Scientist: The target is Nucleolar protein 8: MKVNRETKRLYVGGLSQDISVADLQNQFSRFGEVSDVEIITRKDDQGNPQKVFAYINISVAEADLKKCMSVLNKTKWKGGTLQIQLAKESFLHRRIWIIKT

The starting minibinder is: PSVYSLLSESEKEELMRFMKELEDDIQWILYNNESGISEDELYARLDARMDREIKAMAERILARRNQ

Backbone model:
């Protein structure tokens, strides 16, 4: 009997400004193979704290994904409180196709 | 022809940079929803906003050709 792994994209919020790609890889790797880590940092001109969130891909069986979510979500980690969800569909991809065609 | 087909290659690149910045802002709003609206409803509203703002930006880029 084989465990069927699928690649899932996760939104990871509640991050402090000093989170690195390696930090995210290390934290999530115990649940599956992590790839395509993207950290997004948004500043405004008003001096407000940076908005920091990330996307990761993780190759994982469904049971391990549920464990990952239940173990990590809403936990304090490196100065922030993790918000982890399945990523919703990107608003860009179909629009990029429309513009290029 | 669509407004997008009228753009030059450099103008399409400008529009795509705008779209990426807009996407990042919209994704922040989606995942930090404190409005009380369901996530599905918020997604639909942000999706429609994306269409409106991208079209408006494309039209502004085209309008610059007449200045």
């Amino acid at each position: 009997m084989k465990v069927n792994r699928e690649t899932k994209r996760l939104y990871v919020g509640g991050l402090s400004q000093d989170i690195s790609v390696a930090d995210l890889q290390n934290q999530f790797s115990r649940f599956g193979e992590v790839s395509d880590v993207e950290i997004i940092t948004r500043k405004d001109d008003q001096g407000n704290p940076q908005k920091v969130f990330a996307y990761i891909n993780i190759s994982v069986a469904e049971a391990d994904l549920k464990k990952c979510m239940s173990v990590l979500n809403k936990t304090k980690w490196k100065g922030g409180t993790l918000q982890i969800q399945l990523a919703k569909e990107s608003f860009l991809h179909r629009r990029i196709w429309i513009i290029k065609t | 022809p669509s407004v997008y087909s009228l753009l030059s290659e450099s103008e399409k690149e400008e529009l795509m940079r705008f779209m990426k910045e807009l996407e990042d802002d919209i994704q922040w709003i989606l995942y930090n929803n404190e409005s009380g609206i369901s996530e599905d409803e918020l997604y639909a509203r942000l999706d429609a906003r994306m269409d409106r703002e991208i079209k408006a930006m494309a039209e502004r880029i085209l309008a610059r050709r007449n200045q």

Colleague: All the structures and binding changes here come from a computational model's predictions, not from measurements.

Scientist: Does L15→F in the binder's first helix leave binding unchanged?

Colleague: Yes, it is predicted to stay about the same. L15 rests against the target's I99, while phenylalanine finds no lasting partner. Small gains and losses elsewhere may cancel out. The starting design remains the parent, the best so far, on which the next swap is made.

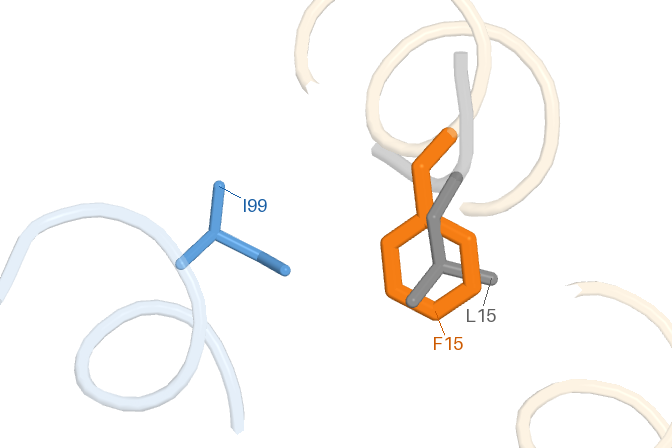
L15→F near target I99, with the old side chain gray, the new one orange and target residues blue. Dashes in these pictures mark polar contacts in a single prediction; some don't hold up in repeat predictions, and the text doesn't count them.

Scientist: What's Q27→M, further along that helix, likely to do to binding?

Colleague: Likely enhance it. Glutamine touches the target's F91, and methionine keeps that contact while also reaching target K88. A flexible, nonpolar chain probably suits the aromatic ring and the lysine's hydrocarbon stem better than an amide does. This variant becomes the parent.

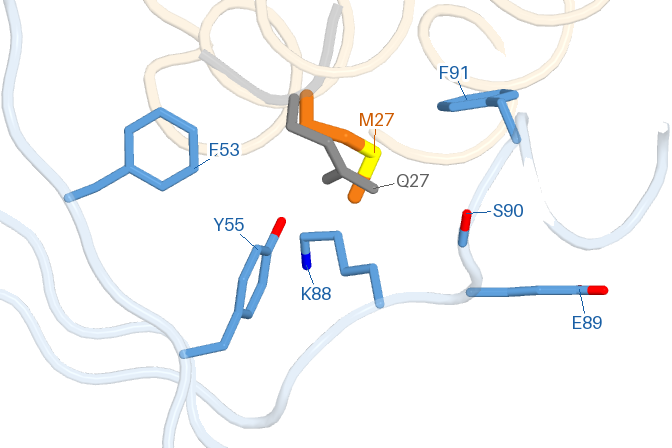
Q27→M with target F53, Y55 and K88 through F91.

Scientist: Real talk, is Y31→H in the first helix bad news for binding?

Colleague: No, the prediction is roughly neutral. Tyrosine lies against the target's Y11, Y55 and K88. Histidine trades Y55 for packing on target Q85 and preserves the hydrogen bonds to Q85 and the K88 backbone. A smaller ring seems able to do the job, but the parent keeps Y31.

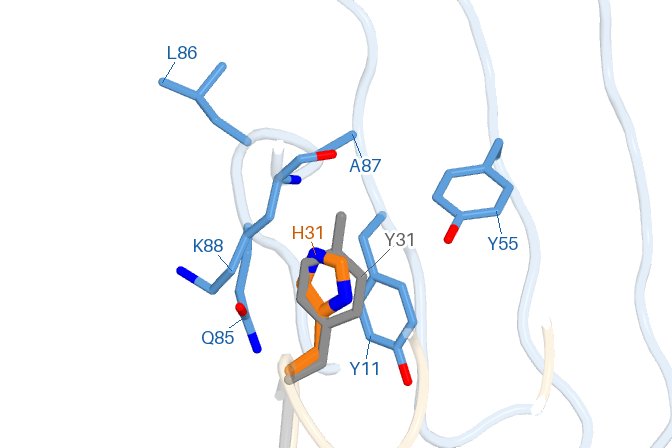
Y31→H with target Y11, Y55 and Q85 through K88.

Scientist: Is the effect of Y43→E, in the second helix, on affinity positive, negative, or null?

Colleague: Essentially null in the model. Both side chains touch the target's F91, which several other binder residues also surround, so this ring may be dispensable. The swap is not kept.

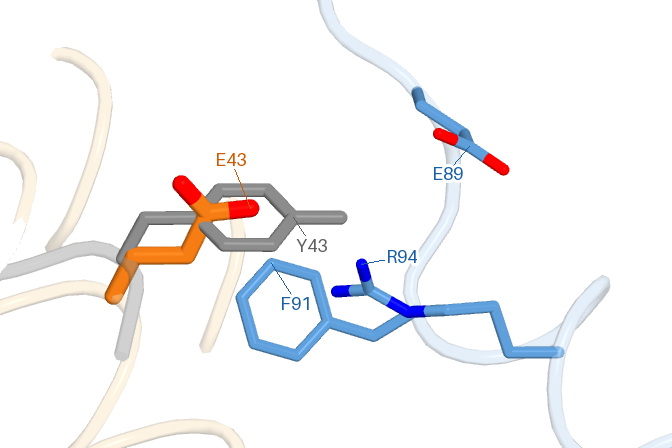
Y43→E with target E89, F91 and R94.

Scientist: Which direction does affinity move with E39→L, in the same helix?

Colleague: Downward, by prediction. E39 forms a salt bridge with the target's K88, and leucine can only lean on that lysine. The binder's D40 picks up a bridge to K88, but binder residues 23, 27 and 30 each lose a contact. The charge seems useful at 39, and glutamate stays.

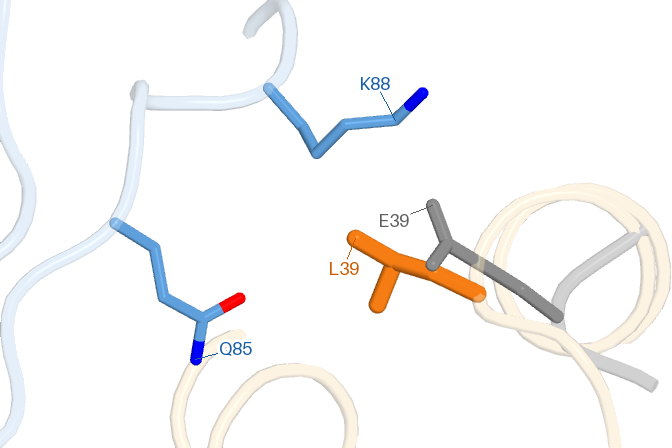
E39→L with target Q85 and K88.

Scientist: Does E23→V, in the first helix, leave binding unchanged?

Colleague: No, predicted binding goes down. E23 hydrogen-bonds to the target's S90 and to the backbone of F91 and L92, where a target helix begins. Valine retains only a nonpolar contact with L92. Exposed backbone NH groups at the start of a helix favor an acceptor, which valine's side chain lacks. The parent is unchanged.

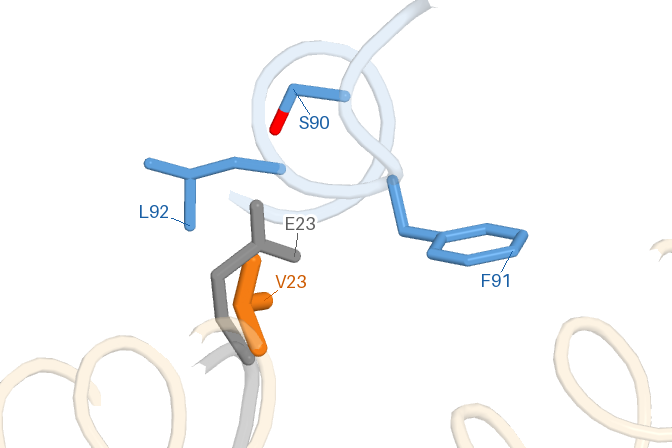
E23→V with target S90, F91 and L92.

Scientist: What's M27→F likely to do to binding?

Colleague: Likely diminish it. Phenylalanine still touches the target's K88 and F91 and adds S90, but the binder's L30 and L46 both come away from F91. The rigid ring may disturb packing that methionine can bend to fit. M27 stays.

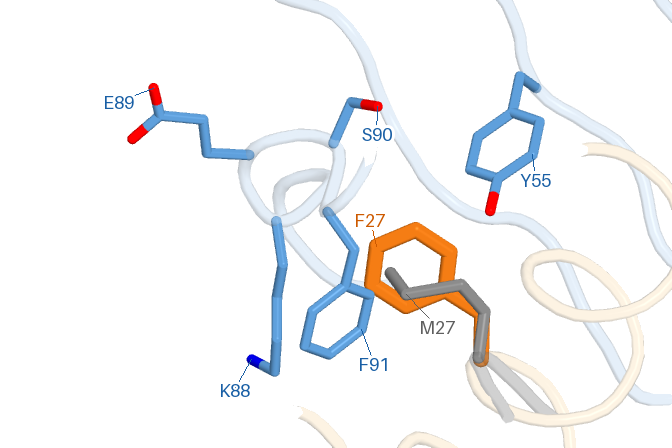
M27→F with target Y55 and K88 through F91.

Scientist: Is D24→E, in the first helix, bad news for binding?

Colleague: No, it is expected to be about neutral. Both residues sit against the target's I40 and R42, and the longer glutamate adds a salt bridge to R42. That gain may be offset by the binder's M27 slipping off target K88. The parent keeps D24.

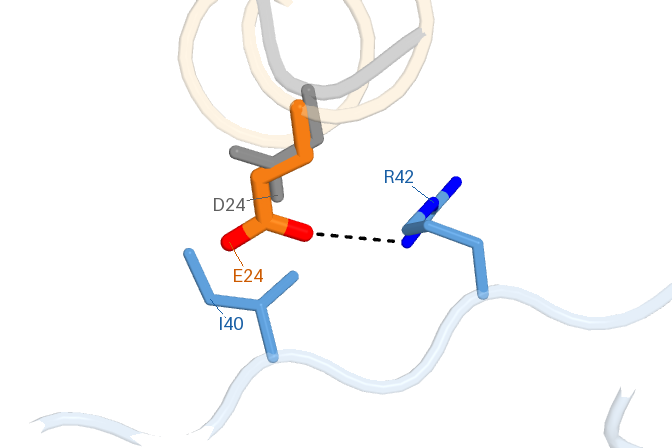
D24→E with target I40 and R42.

Scientist: Is the effect of E23→D on affinity positive, negative, or null?

Colleague: Positive, as computed. Aspartate gives up glutamate's hydrogen bond to the target's S90 and some packing, but holds both backbone bonds to F91 and L92. The binder's M27 now reaches S90. The shorter acid plausibly caps the target helix more neatly while leaving room for the methionine. This is the new parent, carrying D23 and M27.

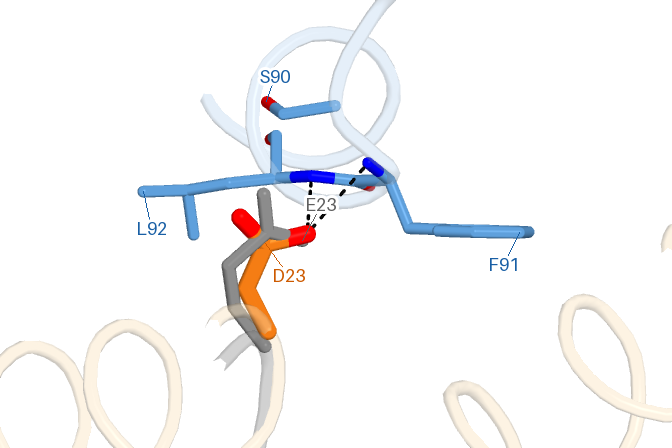
E23→D with target S90, F91 and L92.

Scientist: On that parent, which direction does affinity move with Y31→H?

Colleague: Nowhere much, the model says. Histidine again exchanges packing on target Y55 for Q85 and keeps the position's hydrogen bonds. Elsewhere, the binder's M27 gains target E89, while D23 loses its bond to L92 and binder D24 comes close to the like-charged target E38. Tyrosine stays.

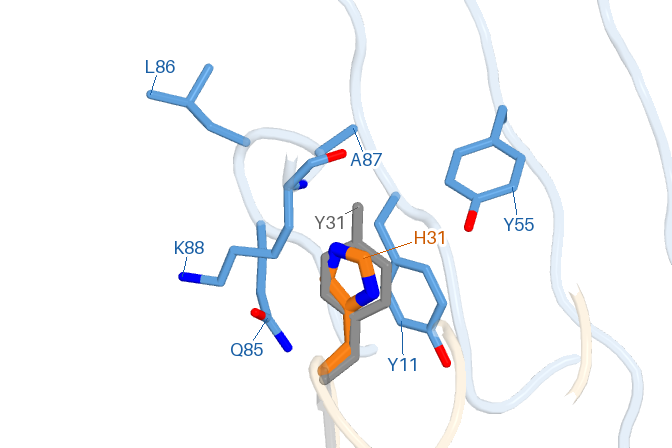
Y31→H on the D23 parent, with target Y11, Y55 and Q85 through K88.

Scientist: Does D23→K leave binding unchanged?

Colleague: No, predicted binding falls sharply. Lysine lies against the target's S90 and L92 but makes neither of aspartate's backbone hydrogen bonds. It also brings a positive charge to the partly positive end of a helix, which may be why the loss is so large. D23 is retained.

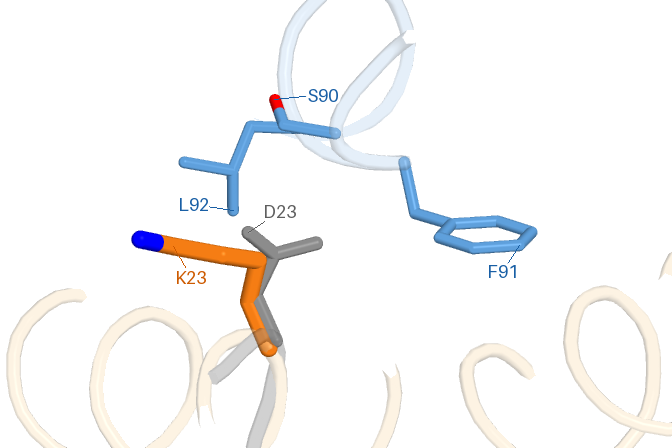
D23→K with target S90, F91 and L92.

Scientist: What's D24→S likely to do to binding?

Colleague: Likely next to nothing. In this parent, aspartate touches the target's I40, and serine touches R42 instead. With both a longer acid and a small neutral residue tolerated, charge at 24 appears to matter little. The swap is dropped.

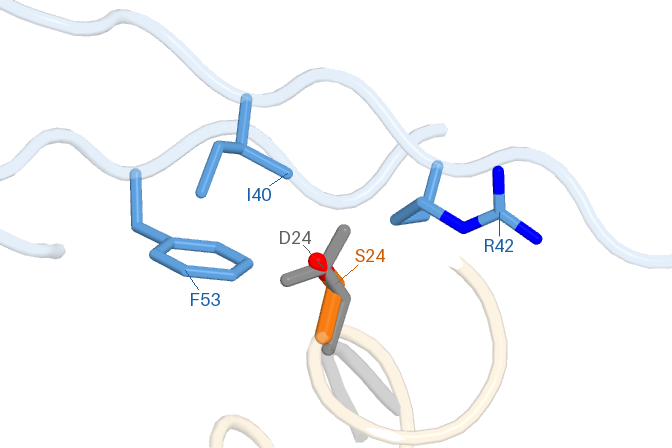
D24→S with target I40, R42 and F53.

Scientist: Real talk, is K12→W, early in the first helix, bad news for binding?

Colleague: Yes, modelled binding suffers. K12 rests on the target's I99 and hydrogen-bonds to the backbone of T101. Tryptophan keeps only the I99 contact, and nearby packing shifts, with binder M16 leaving I99. The lost bond and the added bulk could both contribute. Lysine stays.

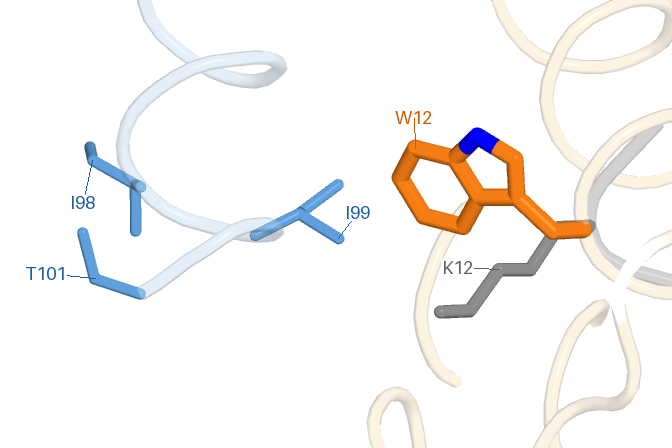
K12→W with target I98, I99 and T101.

Scientist: Is the effect of Y31→K on affinity positive, negative, or null?

Colleague: Strongly negative in the prediction. The model can't place this variant on the target with confidence, so there are no new contacts to interpret. Tyrosine nestles among the target's Y11, Y55 and K88, and since histidine is tolerated, the site may need a ring or may reject a positive charge beside K88. The parent keeps Y31.

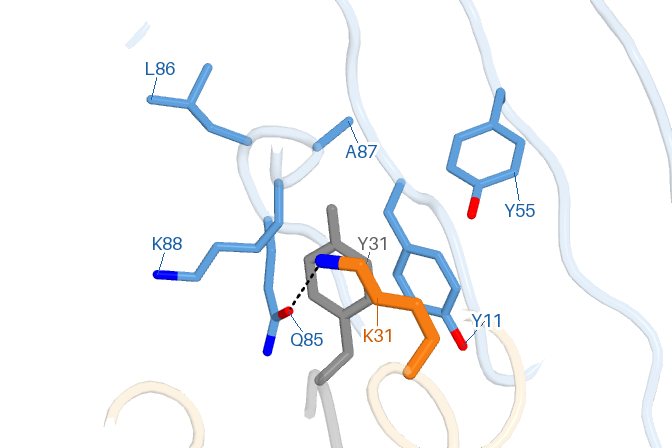
Y31→K with target Y11, Y55 and Q85 through K88.

Scientist: Which direction does affinity move with I26→L, in the first helix?

Colleague: Upward, by prediction. Both residues touch the target's F91, while binder E39 gains packing on target K88 and binder L30 leaves F91. Those shifts don't clearly explain the improvement. Leucine generally favors helices more than isoleucine does, and its shape may fit the ring better. This variant becomes the parent.

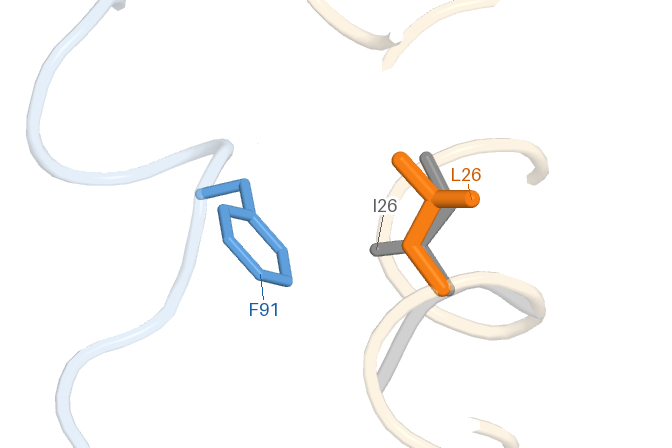
I26→L with target F91.

Scientist: Does E21→D, in the same helix, leave binding unchanged?

Colleague: Yes, the computed result is about the same. Glutamate lies against the target's R42, and aspartate forms a salt bridge with it. As at position 24, a new bridge to this arginine brings no clear gain, perhaps because binder D25 already pairs with it. E21 stays.

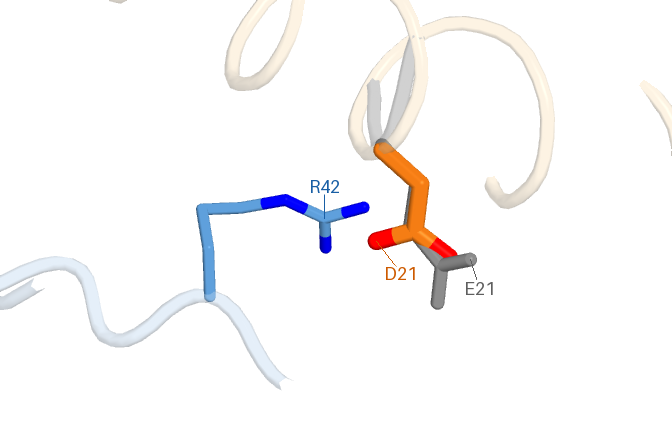
E21→D with target R42.

Scientist: So which design comes out best?

Colleague: The one carrying E23→D/I26→L/Q27→M. It is predicted to bind far better than the start, and its modelled interface is confident. Its sequence is: PSVYSLLSESEKEELMRFMKELDDDLMWILYNNESGISEDELYARLDARMDREIKAMAERILARRNQ

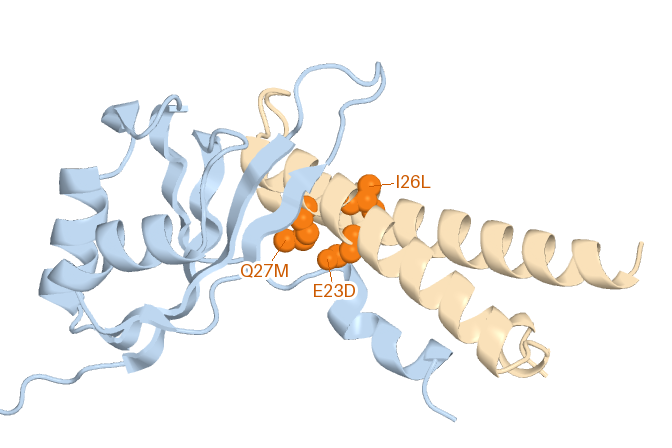
The whole final complex, with the target pale blue, the binder pale orange and the side chains that differ from the start as orange spheres.

Scientist: What does this target want from a binder?

Colleague: The predictions favor a short acid at binder position 23, accepting hydrogen bonds from the backbone of target F91 and L92. Around the F91 ring they favor leucine at 26 and flexible methionine at 27. Position 31 suits a ring, tyrosine or histidine, beside target Y11 and K88. They also favor glutamate at 39 to pair with K88, and lysine at 12 to reach the backbone of target T101.

Other modelled contacts go untested by any swap: binder W28 on target K51 and F53, L46 and M50 on F91, and the salt bridges from binder D47 to target R94 and R95, D51 to R95, and D25 to R42. Binder positions 15, 21, 24 and 43 tolerate the swaps tried, and extra salt bridges to R42 offer no clear predicted benefit.

Above all, the predictions argue against lysine at 23 or 31. They also disfavor trading the acid at 23 or 39 for a nonpolar side chain, and putting a bulky aromatic at 12 or 27.